Biochemist: The target is a bacterial restriction system protein with an Mrr-like N-terminal domain.

Target sequence: MNRNDLPNILYDTLDQLGGKADIVSVCKYIWEHYQTQLEHSENLFYTWQYDIRWAATELRKLGKMESAKVSSRGIWKINNRS

Starting minibinder sequence: SKKIKKLIKEAKKLEKIIEKAEKKAKKSNKPSDEDYRFIISLAKFFVKNVKYFLEQIEKKGGKLSESDLFNIDFMFYLLEEYAKLLEEYLSQ

Modelled complex:
């Protein structure tokens, strides 16, 4: 697992949580389901809780996540899954 | 810089709150405290993430890129969120 895996992981996390979630719930889910992979990831082990903010920016660039304006109150929401 | 000093201060503040929450959780065997024990674990780990970030900034001579400033703002948000959750736990 490396930093470039985080955008897909974040999207899948939000999807599993019903399409939107607060940021702490996202962190909770990622730690629950990816803990072993993070523990063996070296640099990402030390950065992942703040690197997920970068991952959200990447998803927004791709149109897969709502803009920071809508989600700035600690709620992240993916766009249409179609 | 002022942002780095504030980040260090807020991380230390959360660290003290975590210590209190750990002591309370250690005395309790209630199933309802399981979610708070998990939040305590995440908060502790986030403090480690913040400390790692600060080490990387120091290695660069203290210079902050736009990306670093972006990360710092997010760190303030999460430090505050974890502090609120654990202070709520401590007030129960």
């Amino acid at each position: 697992m490396n930093r470039n895996d985080l955008p897909n992981i974040l999207y899948d996390t939000l999807d599993q949580l019903g399409g939107k979630a607060d940021i702490v719930s996202v962190c909770k889910y990622i730690w629950e389901h990816y803990q072993t992979q993070l523990e063996h990831s070296e640099n990402l082990f030390y950065t992942w809780q703040y690197d997920i903010r970068w991952a959200a920016t990447e998803l927004r660039k791709l149109g897969k996540m709502e803009s920071a304006k809508v989600s700035s109150r600690g709620i992240w929401k993916i766009n249409n899954r179609s | 810089s002022k942002k780095i000093k504030k980040l260090i201060k807020e991380a230390k503040k959360l660290e003290k709150i975590i210590e209190k929450a750990e002591k309370k959780a250690k005395k309790s065997n209630k199933p309802s405290d399981e979610d708070y024990r998990f939040i305590i674990s995440l908060a502790k780990f986030f403090v480690k993430n913040v400390k790692y970030f600060l080490e990387q900034i120091e290695k660069k001579g203290g210079k902050l890129s736009e990306s670093d400033l972006f990360n710092i703002d997010f760190m303030f948000y999460l430090l505050e969120e974890y502090a609120k959750l654990l202070e709520e736990y401590l007030s129960q």

Structural biologist: All structures and binding effects here come from computation, not measurement.

Biochemist: For the binder's Y52F/F74P variant, which way does binding move?

Structural biologist: Predicted binding deteriorates sharply, so the start remains the running best. Binder Tyr52 lies against target Tyr46 and Thr47, while binder Phe74 nestles among target Ile23, Tyr50, Ile52, Arg53 and Trp76. The variant cannot be placed reliably. Proline plausibly empties that pocket and distorts helix 3, though neither substitution is isolated.

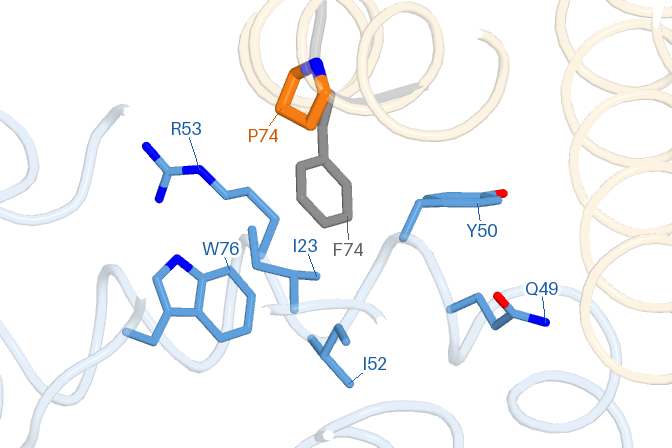
F74P overlaid on the earlier pose, with the old side chain gray, the new one orange, and target residues including Ile23, Tyr50 and Trp76 blue. The close-ups each come from a single predicted structure, whose polar contacts are dashed; the description keeps to bonds found in a majority of the models.

Biochemist: Relative to the running best, would F38V/F45Y raise or lower binding?

Structural biologist: Raise it, the prediction says, and both substitutions carry forward. On helix 2, Val38 keeps phenylalanine's contact with target Lys28 but loses target Trp31 and Glu32. Binder Tyr45 still meets target Trp31 and Phe45, but no longer Trp48. These contacts don't explain the gain.

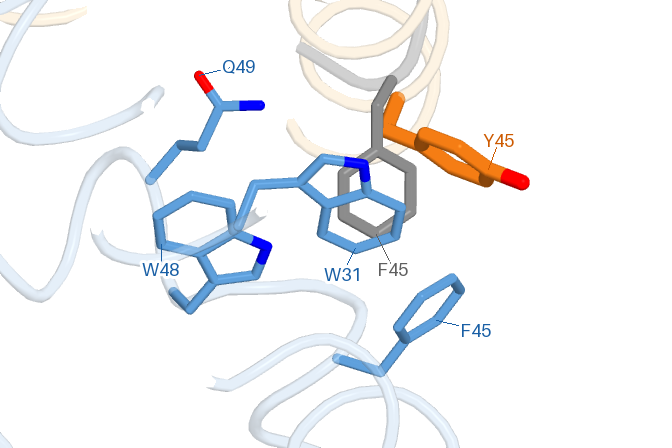
F45Y beside target Trp31, Phe45, Trp48 and Gln49.

Biochemist: Following D35A/Y52F, how does the binder compare with the running best?

Structural biologist: It is predicted to bind comparably, and neither substitution is kept. Binder Ala35 gives up a salt bridge to target Lys28 but also removes a negative charge near target Glu32, effects that may cancel. Binder Phe52 touches target Tyr46 and Thr47 as tyrosine does.

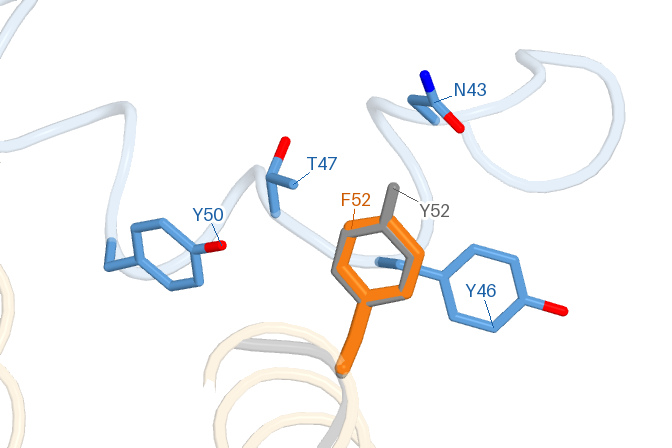
Y52F beside target Tyr46 and Thr47.

Biochemist: Tell me whether L42K/Y52T/F74G affects binding.

Structural biologist: It seems to: predicted binding weakens greatly, with no dependable bound arrangement. Binder Leu42 normally fits against target Cys27, Lys28, Trp31 and Trp48, where lysine would probably bury a charge. Threonine and glycine also strip away the rings facing target Tyr46 and the Ile23 pocket. Any of these could contribute.

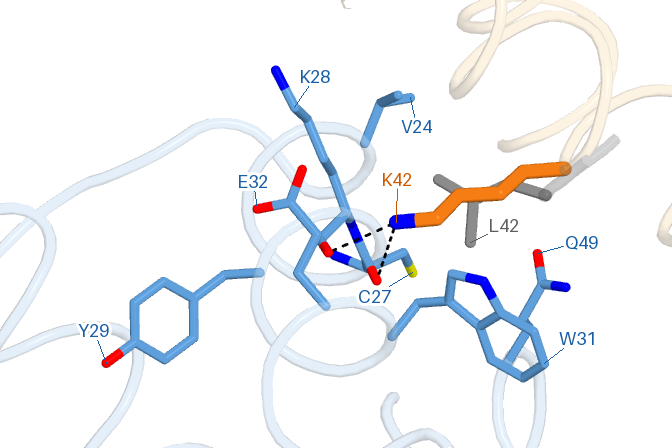
L42K among target Cys27, Lys28, Trp31 and Gln49.

Biochemist: Does F46L/Y52Q/F70W reduce the binder's hold?

Structural biologist: No, the predicted hold becomes firmer, making this the running best. Binder Leu46 retains target Gln49 and adds Tyr50, while binder Gln52 lets go of target Tyr46 and Thr47. On helix 3, Trp70 preserves the packing against target Arg53 and adds a backbone hydrogen bond with it. This variant alone cannot apportion the credit.

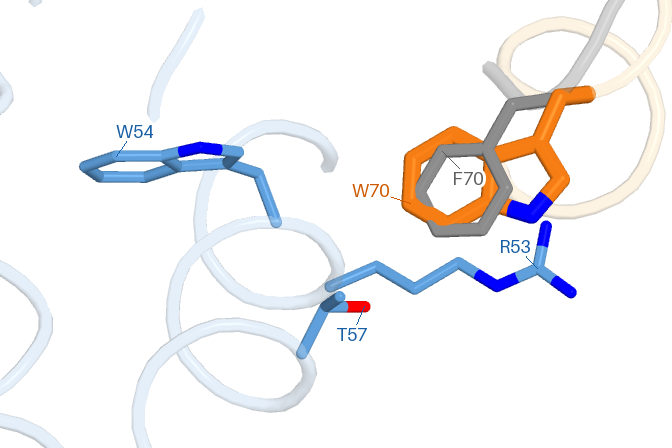
F70W beside target Arg53, Trp54 and Thr57.

Biochemist: For L42V/L46V/L78F, what is the direction of any change?

Structural biologist: Computed binding deteriorates severely, leaving no trustworthy placement. All three binder leucines touch target Gln49, and those at 42 and 78 also reach target Cys27. Shorter, branched valines may pack poorly and weaken helix 2, while phenylalanine may crowd the site.

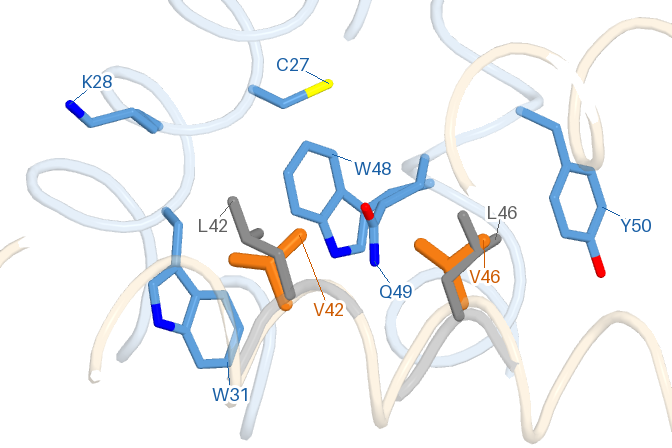
L42V/L46V overlaid on the earlier pose, near target Cys27, Trp31, Gln49 and Tyr50.

Biochemist: Would Q52Y be expected to raise or lower binding?

Structural biologist: Lower it, most likely, and by a lot. Tyrosine regains target Tyr46 and Thr47, yet binder Asn49 loses its hydrogen bond to the target's Tyr46 backbone, and binder Leu42 stops packing against target Gln49. Perhaps the ring shifts its neighbors, though the contacts don't settle the cause. Glutamine stays.

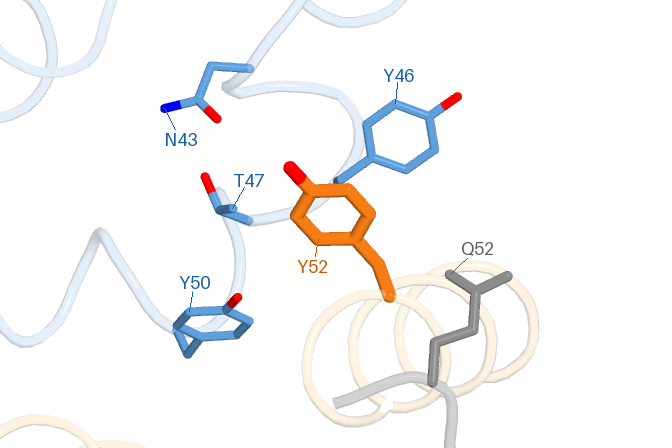
Q52Y beside target Tyr46, Thr47 and Tyr50.

Biochemist: After Y77L, how does the binder compare?

Structural biologist: It is predicted to bind far worse than the running best. Tyr77, on binder helix 3, spans target Ile23 and Arg73. Leucine touches the target loop at Arg73 and Gly74 but misses Ile23, suggesting that the ring's reach matters. A new salt bridge from binder Glu80 to target Arg73 doesn't compensate.

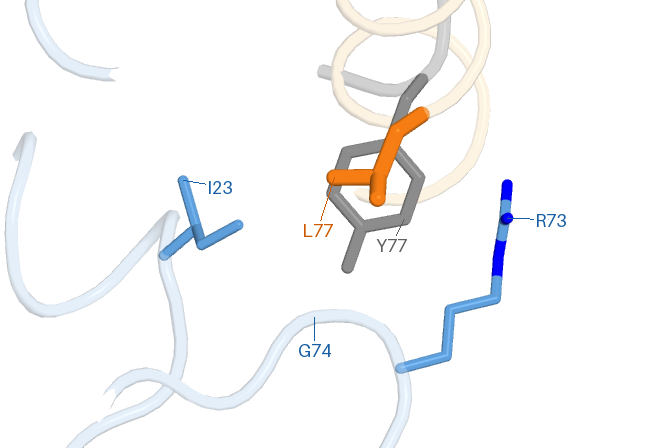
Y77L beside target Ile23, Arg73 and Gly74.

Biochemist: Tell me whether I39Y/L85V makes a difference.

Structural biologist: It doesn't appear to in the predictions, so the running best stands. Binder Tyr39 keeps isoleucine's contact with target Lys28 and adds Val24, while shortening binder Leu85 removes only a glancing touch on that same valine. Both positions may be tolerant, or the effects may offset.

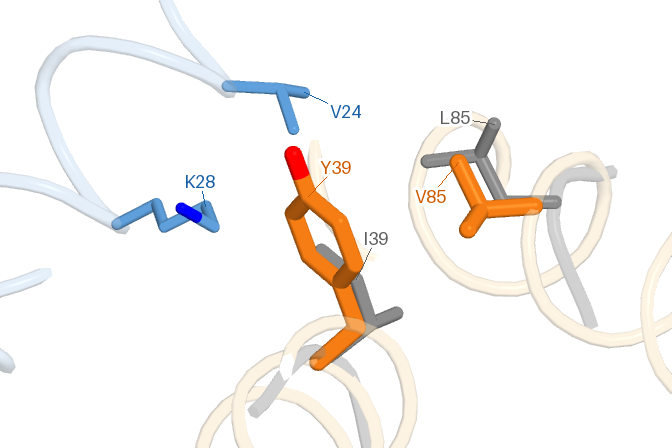
I39Y/L85V near target Val24 and Lys28.

Biochemist: Does L46F/W70K loosen the hold on the target?

Structural biologist: Yes, the modelled hold is greatly reduced. Binder Phe46 keeps target Gln49 but loses Tyr50. Binder Lys70 only grazes target Arg53, without the backbone hydrogen bond. Replacing a broad ring with a positive charge beside arginine is plausibly unfavorable, though both substitutions may matter.

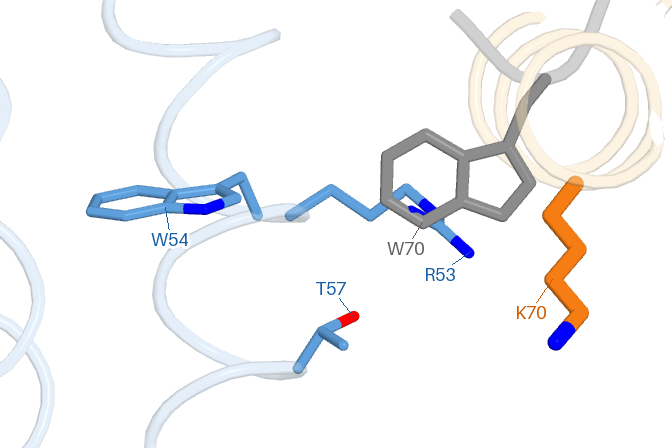
W70K beside target Arg53, Trp54 and Thr57.

Biochemist: Which way does binding go with L46F/Y77E?

Structural biologist: Predicted binding deteriorates steeply. Binder Phe46 again misses target Tyr50, and binder Glu77 makes no lasting contact where tyrosine covers target Ile23 and Arg73. Binder Leu78 also comes away from target Cys27 and Gln49, suggesting a wider loss of packing.

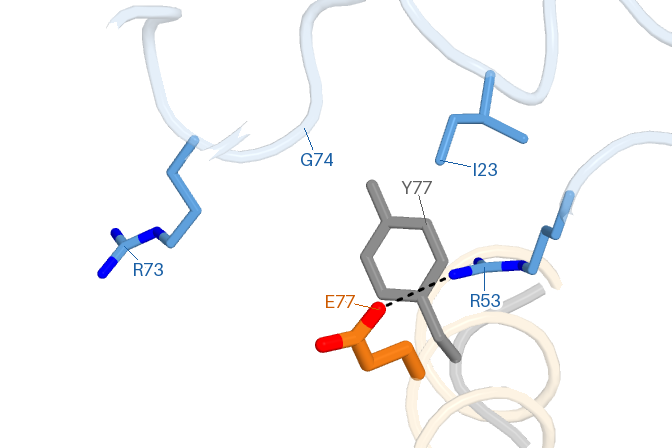
Y77E with target Ile23, Arg53, Arg73 and Gly74.

Biochemist: Should we expect S67D/Y77E/S91K to raise or lower binding?

Structural biologist: Lower it substantially, by the prediction. Binder positions 67 and 91 have no persistent target contact before or after. Binder Glu77 merely brushes target Ile23, Arg73 and Gly74, so losing the ring is the likeliest cause, consistent with Y77L.

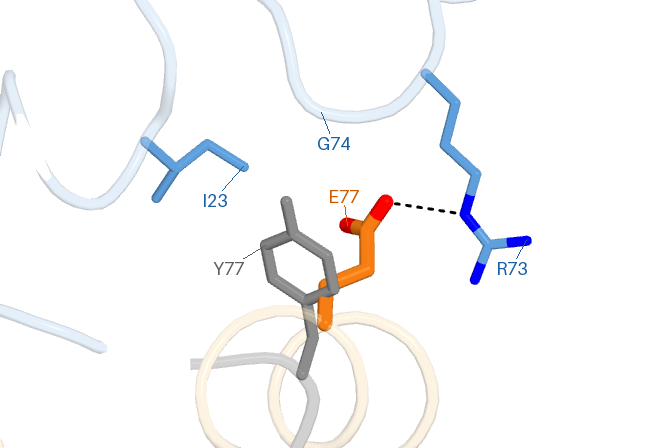
Y77E beside target Ile23, Arg73 and Gly74.

Biochemist: Following L46F/Y77L, how does the binder measure up to the running best?

Structural biologist: It is expected to bind much worse. Binder position 46 loses target Tyr50, and position 77 loses target Ile23. Binder Leu78 picks up that isoleucine, but apparently cannot stand in for the tyrosine.

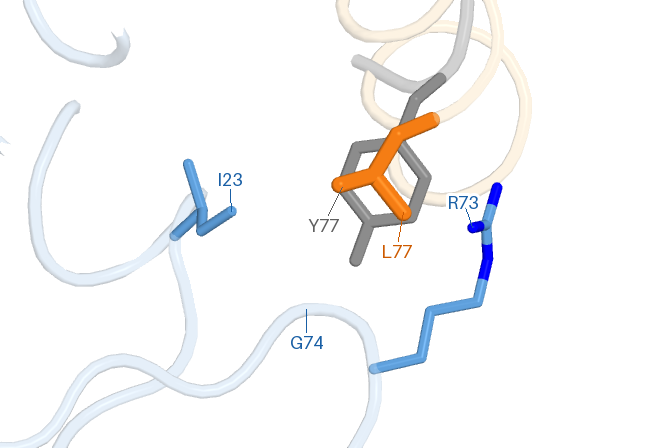
Y77L near target Ile23, Arg73 and Gly74.

Biochemist: Tell me whether Y45N affects binding.

Structural biologist: It seems to: predicted binding improves, and this becomes the running best. Tyrosine rests against target Trp31 and Phe45. Asparagine still touches Trp31 and hydrogen-bonds to target Trp48, Gln49 and the Phe45 backbone. Nearby, binder Ser41 gains a hydrogen bond to target Trp31, and binder Lys48 meets target Phe45. A compact amide apparently satisfies polar groups that the ring leaves unused.

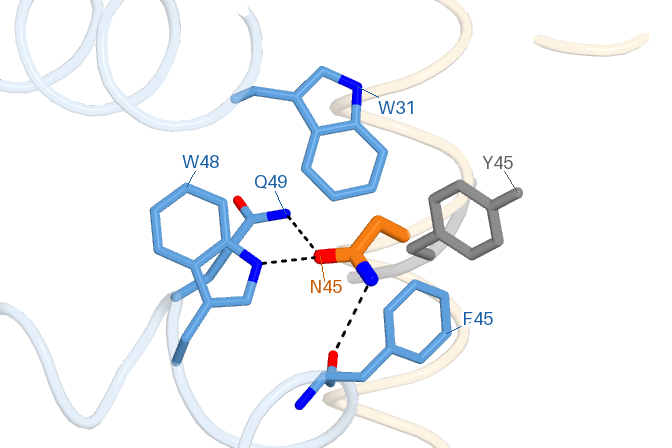
Y45N among target Trp31, Phe45, Trp48 and Gln49.

Biochemist: Does W70E/N71S reduce the hold?

Structural biologist: Yes, the predicted hold is reduced. Binder Glu70 forms a salt bridge with target Arg53 in place of tryptophan's packing and backbone hydrogen bond, while binder Ser71 keeps asparagine's contact with target Tyr50. Binder Ser41 and Asn45 lose hydrogen bonds to target Trp31 and Trp48, respectively. Charge pairing seems insufficient to repay those losses.

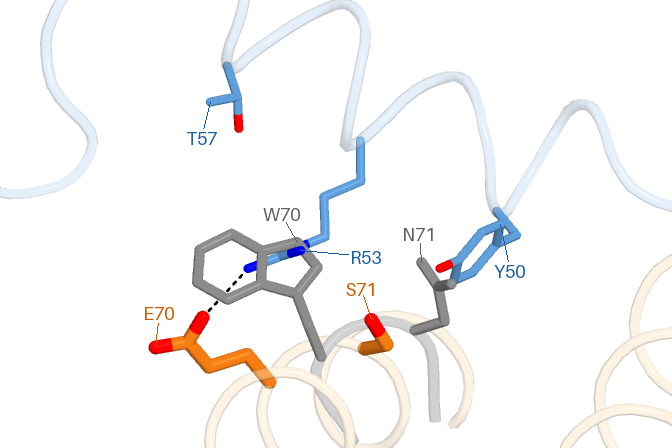
W70E/N71S near target Tyr50, Arg53 and Thr57.

Biochemist: For S41I/K48L/Q52L, indicate the direction of any change.

Structural biologist: Computed binding deteriorates. Binder Ile41 trades serine's hydrogen bond to target Trp31 for nonpolar contact. Binder Leu48 only skims target Phe45 and Tyr46, which lysine lies against, while binder Leu52 touches that tyrosine as glutamine now does. The lost bond and shorter reach may both contribute.

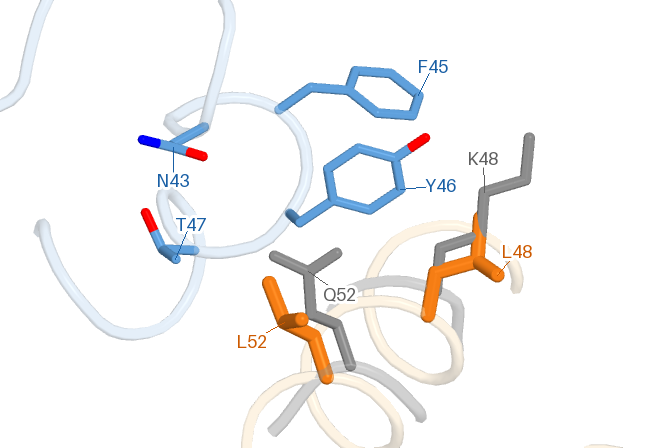
K48L/Q52L beside target Phe45, Tyr46 and Thr47.

Biochemist: Which design ranks best overall?

Structural biologist: The one carrying F38V/F45N/F46L/Y52Q/F70W relative to the start. It is predicted to bind far better than the start, with a confidently modelled interface.

Its sequence: SKKIKKLIKEAKKLEKIIEKAEKKAKKSNKPSDEDYRVIISLAKNLVKNVKQFLEQIEKKGGKLSESDLWNIDFMFYLLEEYAKLLEEYLSQ

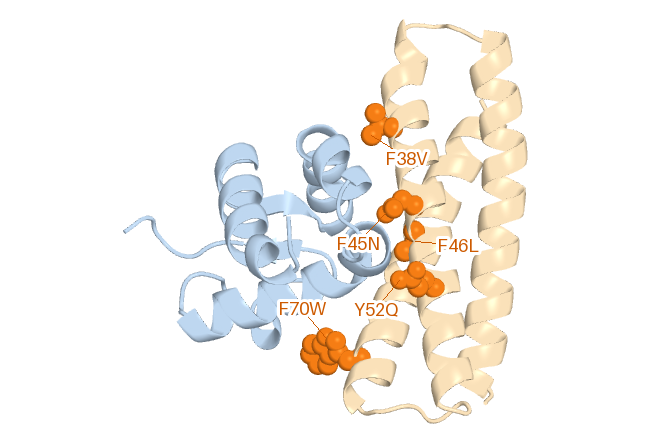
The whole final complex, with the target pale blue, the binder pale orange, and side chains that differ from the start as orange spheres.

Biochemist: What does this target want from a binder?

Structural biologist: The predictions favor nonpolar packing combined with well-placed hydrogen bonds. On binder helix 2, that means leucines at 42 and 46 around target Gln49, and small amides at 45 and 49 bonding to the target's Phe45 to Gln49 stretch. Glutamine is preferred to tyrosine at binder position 52. Binder Val38, Ser41 and Lys48 also appear suitable, though none is tested alone.

On helix 3, they favor aromatic side chains: Trp70 against target Arg53, Phe74 in the pocket lined by target Ile23, Tyr50 and Trp76, and Tyr77 over target Ile23. Of these, only Tyr77 is supported by a single substitution.

They disfavor leucine or glutamate at binder position 77. Judging from combined substitutions, they also disfavor charge at 42 or 70, valines replacing the central leucines, and proline or glycine at 74. An added contact or salt bridge does not by itself ensure better predicted binding.